The target is a bacterial 4a-hydroxytetrahydrobiopterin dehydratase, or possibly one domain of it: MEDKTPLNEEEVAQALRTLPGWRVEGKELCKDYRFENFQQINRFLPRLAATIVEQNHHPDFVFAPGEKRLSIRTTTHSTGGLTQADLDLARALEREARS

The starting binder is a 122-residue nanobody: QVQLQESGGGLVQAGGSLRLSCAASGTFFIVYFNGWYRQAPGKERELVASILSDGSTKYADSVKGRFTISRDNAKNTVYLQMNSLKPEDTAVYYCAVFALLREPVLRLPFYWGQGTQVTVSS

Co-folded model of the target and the binder:
């Protein structure tokens, strides 16, 4: 993580305007992805892994295979809140989801 | 229960070679990503090499041309071939796997090994 400057509420609110389905819950930036089938899951998850590695920023996530649902939560633990690293991860994940 | 075990580390002179192995003791349902990370004393852990389920690879700039990641799916093992080793490659090397199990996973689908020490003397 290169930028650990905490974001204020206005900066987060502005970023959320371009991050469909993302929301703030407490100190975390969160999204739930729902898939129709395992073909979609098998396409997305390797790209998610590559994105996490490229960003060097590791979110928490829970995968419920029976529901085909992936819940992602990201925060910058060292600051106790959200930073540009969290937003960059979310934006990168949205680019992978659209492609 | 899945555990990762690294092996193949040790002491080697500069210019030498080592081959690291990472074997999984359990069964993953689907493997999406395998990677090697390293952490030198006082530094942050960094990605060294990765391989995706489609076979595509990526390397840190500092190791390109010297290190090669490969995977043997039949043995459930990932390798890191390290050639032309330099003292700055000295670190603990960790393998990582991003994969699903058959059971519902309530947390992280990343799995980490315990690490193997690589020491390169000049």
């Amino acid at each position: 993580m290169e930028d650990k400057t905490p974001l204020n509420e206005e900066e987060v609110a502005q970023a959320l305007r371009t991050l469909p389905g993302w929301r703030v819950e407490g100190k975390e930036l969160c999204k739930d992805y729902r898939f129709e089938n395992f073909q979609q899951i098998n396409r997305f998850l390797p790209r998610l892994a590559a994105t996490i590695v490229e960003q060097n920023h590791h979110p928490d996530f829970v995968f419920a295979p029976g529901e085909k649902r992936l819940s992602i939560r990201t925060t910058t633990h060292s600051t106790g809140g959200l930073t540009q690293a969290d937003l960059d991860l979310a934006r990168a994940l949205e680019r992978e989801a659209r492609s | 229960q899945v555990q990762l075990q690294e092996s193949g580390g040790g002491l080697v002179q500069a210019g030498g070679s080592l081959r690291l192995s990472c074997a999984a003791s359990g069964t993953f349902f689907i493997v999406y990503f395998n990677g090697w990370y390293r952490q030198a004393p006082g530094k942050e852990r960094e990605l060294v090499a990765s391989i995706l389920s489609d076979g595509s690879t990526k390397y840190a700039d500092s190791v390109k041309g010297r290190f090669t990641i490969s995977r043997d799916n039949a043995k459930n093992t990932v390798y890191l071939q390290m050639n032309s080793l330099k003292p700055e490659d000295t670190a603990v090397y960790y393998c990582a796997v991003f994969a699903l199990l058959r059971e519902p996973v309530l947390r992280l689908p990343f799995y980490w090994g315990q690490g193997t020490q690589v020491t390169v003397s000049s």

Residues are numbered sequentially along each chain, not by an antibody scheme. The site on the target is largely hydrophobic, combining a helix face (N42, L45, P46, L48, A49, I52, V53, E54) with strand residues F61 and F63. The nanobody meets it through Y32 and F33 in CDR1, L47 in the framework, K58 in CDR2, and F98, L100, P109 and F110 in CDR3.

All structures and binding effects here come from computation, not experiment. Each mutant is made from and compared with the reference, the best design so far. Edits are always to the binder.

## Mutant 1: CDR3

What does F110→W do to the starting design?

The ranking is essentially unchanged. F110 lies against target A49 and I52, whereas the larger tryptophan keeps I52, leaves A49 and reaches H58 and F61. The new contacts may simply offset the lost one. The starting design remains the reference.

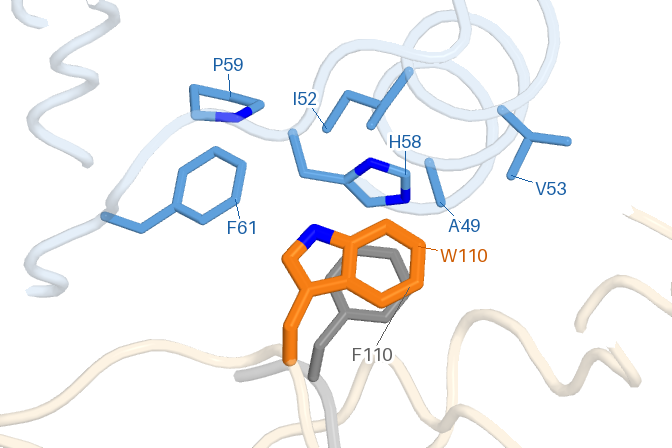
F110→W beside target A49, I52, V53, H58 and F61, with the old side chain gray, the new one orange and target residues blue. Throughout, dashed lines are the polar contacts of just the one model drawn; only those that persist from model to model count as bonds in the text.

## Mutant 2: CDR3

How does V105→G affect the interface?

The predicted effect is neutral. Valine only grazes target V62 and F63, and glycine still skims F63, while binder L100 loses contact with target L45. A side chain so lightly engaged probably has little to contribute. The edit is not kept.

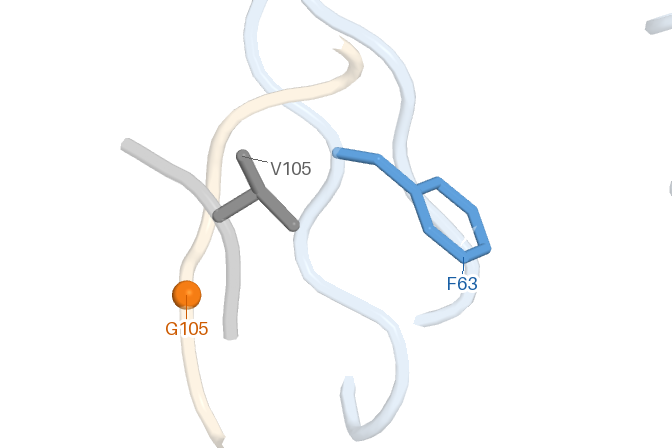
V105→G near target F63.

## Mutant 3: CDR3

What follows from P109→D?

This mutant is a far better predicted binder. Proline rests on target F61, which aspartate hardly reaches, but the whole pose shifts. Binder F33 gains target A50, L52 gains P46 and L106 gains P65, although L100 loses L45.

Aspartate makes no salt bridge to explain the gain. Replacing a rigid proline may instead let the loop and its neighbors settle more closely against the target. The mutant becomes the reference.

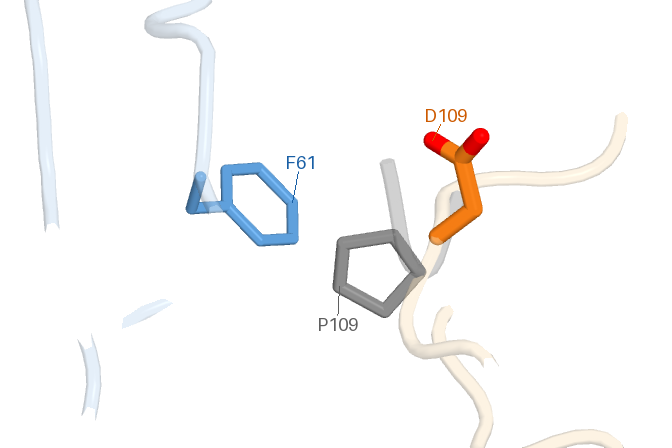
P109→D next to target F61.

## Mutant 4: CDR3

How does L100→M compare with the reference?

It ranks lower. Both side chains touch target F63; elsewhere, binder L106 gains F63 and binder F33 loses target A50. Flexible methionine may cost more to hold in place than leucine, but the contacts offer no clear explanation. L100 stays.

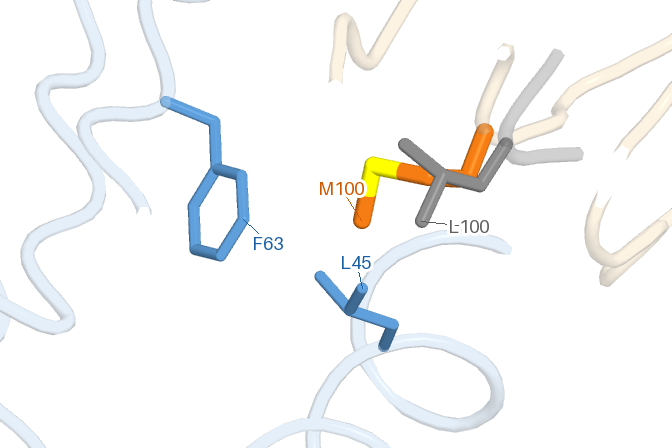
L100→M with target L45 and F63.

## Mutant 5: CDR2

What is the effect of L52→T?

The modelled interface improves. Threonine sits against target P46 just as leucine does, and the only other change is that binder L108 loses target F61. The contacts do not account for the gain, though a smaller, more polar residue might suit this spot. T52 joins D109 in the reference.

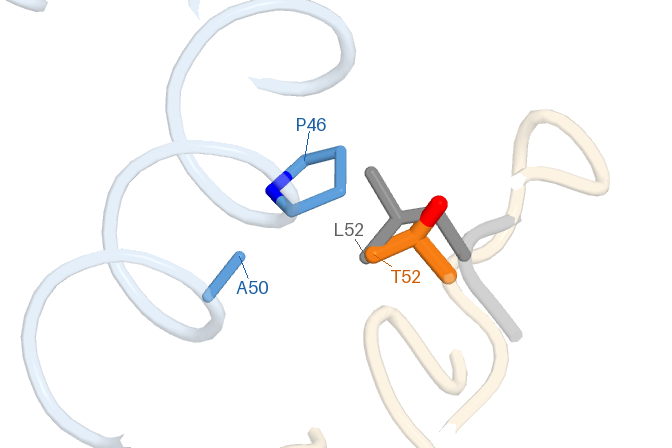
L52→T beside target P46 and A50.

## Mutant 6: CDR1, CDR2 and CDR3

What happens when F33→R, S53→T and L108→V are combined?

The combination is computed to be highly unfavorable, and the model cannot place the binder reliably. In the reference, F33 covers target A49, A50 and V53, S53 brushes P46, and L108 lies on L45 and F63. A charge on the first hydrophobic patch or a shorter side chain on the other could each be costly, but no single edit can be blamed. None is kept.

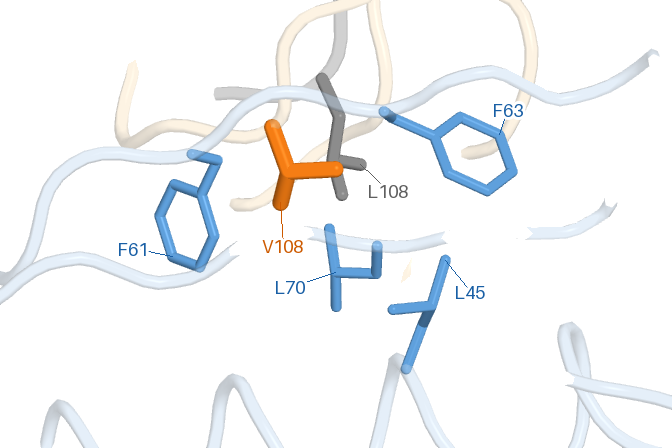
L108→V, with the mutant laid onto the earlier design's pose, among target L45, F61, F63 and L70.

## Mutant 7: CDR2

How does the binder fare with S53→M?

It is a poorer predicted binder. Serine is only just within reach of target P46, while methionine extends to N42. Binder Y37 gains target V53, but binder F110 loses target F61. A greasy side chain against a polar asparagine may be poor compensation for that aromatic contact. S53 is retained.

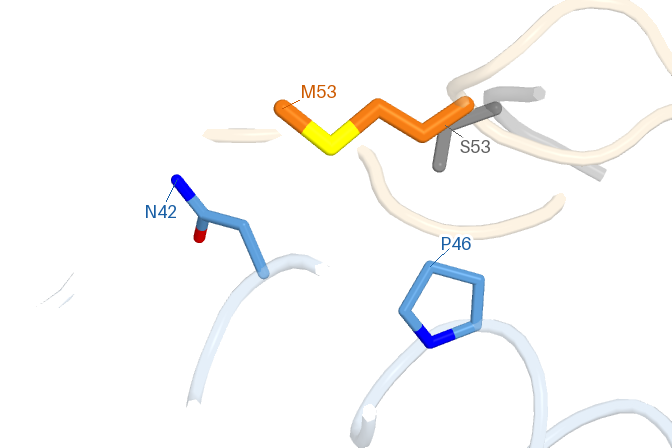
S53→M near target N42 and P46.

## Mutant 8: CDR3

What does L106→G change?

The mutant ranks about level with the reference. Leucine leans on target P65, whereas glycine makes only glancing contact with F63 and P65, and binder F110 again loses target F61. The leucine therefore seems dispensable, and losing that F61 contact is evidently not always costly. The reference stands.

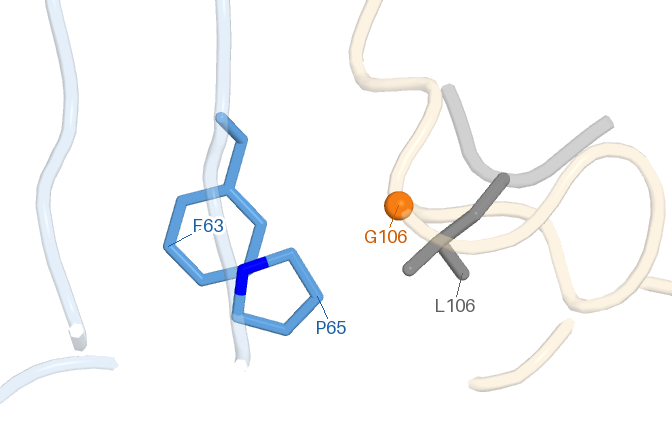
L106→G beside target F63 and P65.

## Mutant 9: CDR1, CDR2 and CDR3

What comes of F33→L, T52→L and D109→R together?

The modelled interface deteriorates. L33 keeps target A49 and V53 but not A50, L52 touches A50 instead of P46, and R109 has no lasting contact where aspartate grazed F61. Binder Y32 loses its packing against target N42, and binder F110 loses A49 and V53.

Binder Y37 gains a hydrogen bond and packing with target H58, but binder E44 comes near the like-charged target E2. Reversing the favorable threonine edit probably contributes, though the shares cannot be separated. All three edits are dropped.

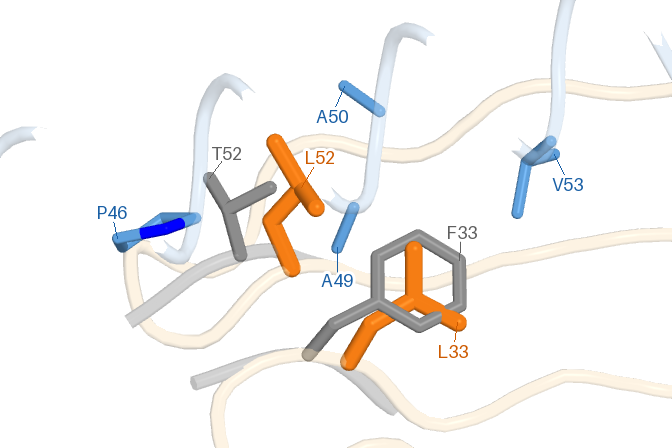
F33→L and T52→L with target P46, A49, A50 and V53.

## Mutant 10: CDR3

Where does L108→T rank?

It ranks far lower. Leucine bridges target L45 and F63, while threonine touches F61 instead, and binder T52 loses target P46. This hydrophobic surface between helix and strand appears to need a longer nonpolar side chain, which would also fit the result with valine in mutant 6. L108 stays.

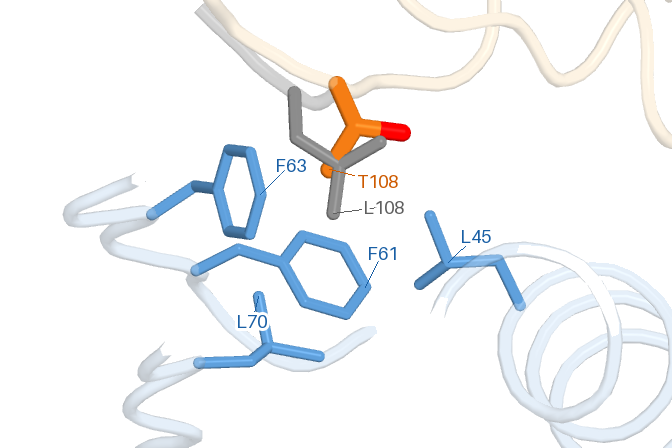
L108→T among target L45, F61, F63 and L70.

## Mutant 11: CDR3

What is the result of F98→W?

The predicted effect is strongly negative, with no dependable binding arrangement emerging. F98 nestles among target L45, L48, A49 and F61 at the heart of the site. Tryptophan is also aromatic, so the likely problem is that its double ring does not fit this space. The reference keeps F98.

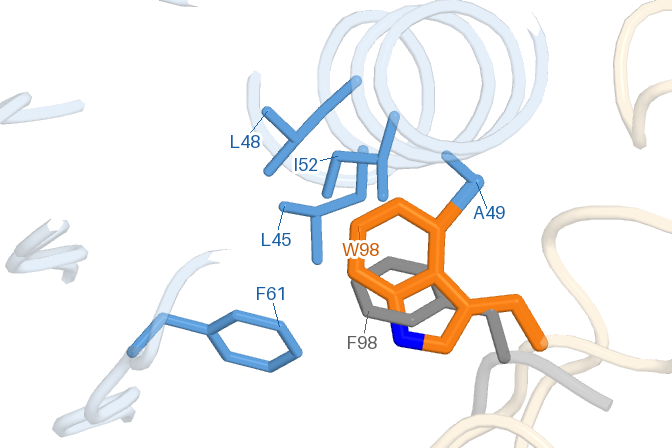
F98→W surrounded by target L45, L48, A49, I52 and F61.

## Mutant 12: CDR2 and CDR3

How do S56→T, L106→R and F110→W perform as a set?

They make a better predicted binder. Neither residue at position 56 has a consistent contact, and R106 lies against target P65 as leucine does, presumably through its aliphatic stem. W110 keeps the phenylalanine's contacts with target A49, I52, V53 and F61 but gives up H58. Binder L108 regains target F61.

Closer packing around F61 may help, but no edit can take the credit alone; F110→W by itself is neutral in the starting design. All three enter the reference.

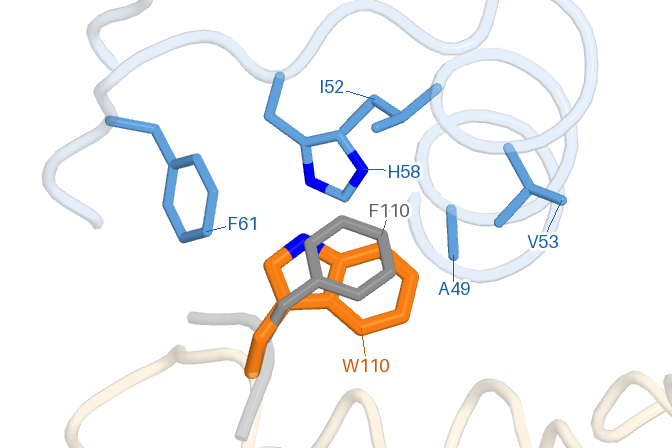
F110→W with target A49, I52, V53, H58 and F61.

## Mutant 13: CDR3

What does L100→W bring?

The ranking hardly moves. Leucine touches target F63, and tryptophan adds F38 and P65, but binder R106 loses P65. The large ring may partly be taking over a neighbor's surface, leaving no net benefit. L100 is retained.

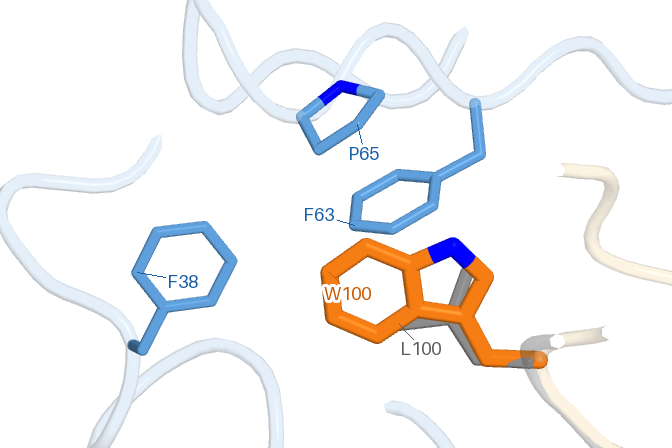
L100→W against target F38, F63 and P65.

## Mutant 14: CDR1, CDR2 and CDR3

What is the outcome of Y32→W, K58→L and F98→R?

The mutant is a much poorer predicted binder, and its position on the target is left uncertain. In the reference, Y32 hydrogen-bonds to target N42 and lies along L45 and P46, K58 is only marginally in touch with E54, and F98 fills the hydrophobic hollow by L48 and F61. Burying arginine there is a plausible cause, but the other edits may also matter. None is carried forward.

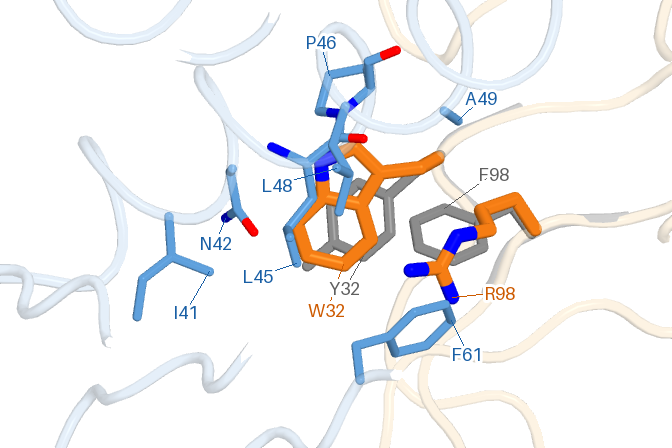
Y32→W and F98→R, with the mutant laid onto the earlier design's pose, near target N42, L45, P46, L48, A49 and F61.

## Mutant 15: CDR1, CDR2 and CDR3

How does the interface respond to Y32→F, S53→N and R106→Y?

The modelled interface deteriorates sharply. F32 keeps target L45 and P46 but, lacking the hydroxyl, loses the hydrogen bond to N42 along with the packing there. N53 skims N42 as well as the P46 that serine brushes, Y106 keeps P65, and binder W110 loses target F61. The missing hydrogen bond is a reasonable suspect, though it is not tested alone. The reference is unchanged.

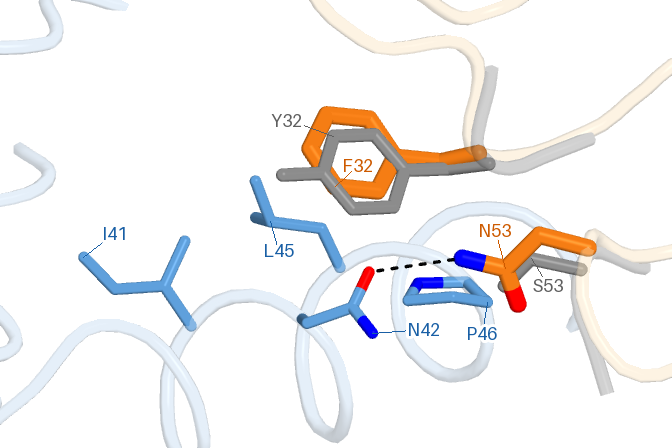
Y32→F and S53→N beside target I41, N42, L45 and P46.

## Mutant 16: CDR1

What effect does F33→V have?

It is computed to be very unfavorable. Phenylalanine spans target A49, A50 and V53, but valine reaches only A49. Binder Y32 also loses its hydrogen bond and packing with target N42, and binder F98 loses target L45. The ring seems both to cover the helix and to keep neighboring contacts in place. F33 stays.

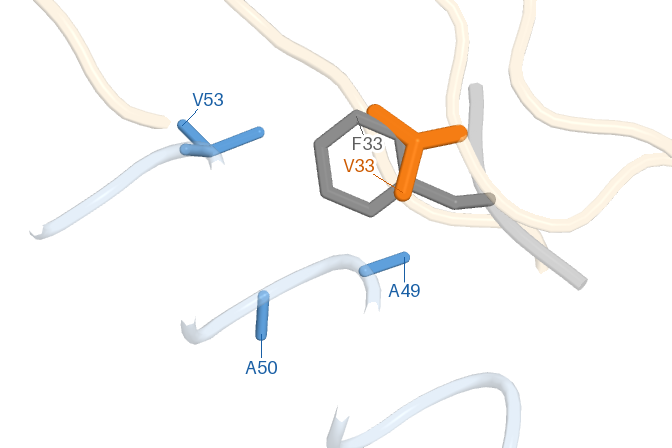
F33→V facing target A49, A50 and V53.

## What the target wants

The best design is mutant 12, which carries L52→T, S56→T, L106→R, P109→D and F110→W. It ranks far above the start and has a confidently predicted interface.

Its sequence is: QVQLQESGGGLVQAGGSLRLSCAASGTFFIVYFNGWYRQAPGKERELVASITSDGTTKYADSVKGRFTISRDNAKNTVYLQMNSLKPEDTAVYYCAVFALLREPVRRLDWYWGQGTQVTVSS

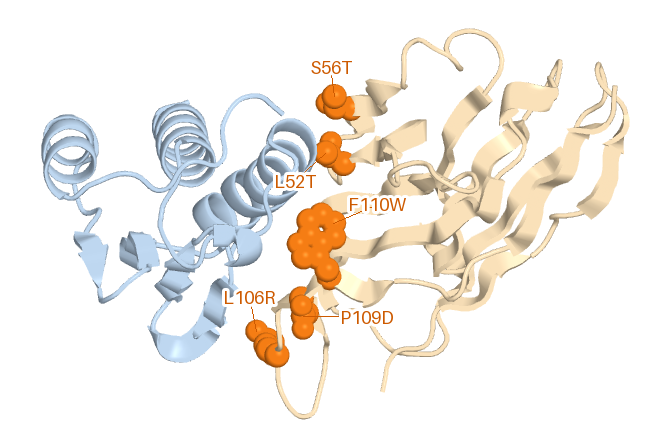
The whole final complex, with the target pale blue, the binder pale orange and side chains that differ from the start as orange spheres.

The predictions favor a closely fitted hydrophobic core on the binder: phenylalanine at 98 among target L45, L48, A49 and F61, phenylalanine at 33 across A49, A50 and V53, and leucine at 108 over L45, F61 and F63. Either phenylalanine or tryptophan at 110 covers target I52 and its surroundings. Tyrosine at 32 supplies a hydrogen bond to target N42, though its value is inferred only from combined edits.

Around that core, the predictions favor aspartate over proline at binder position 109, threonine over leucine at 52, and serine over methionine at 53. Leucine or tryptophan serves better than methionine at 100, and glycine is tolerated at 105 and 106. They argue against enlarging F98, shrinking F33 or putting a short polar residue at 108 and, less directly, against placing a charge in the hydrophobic core.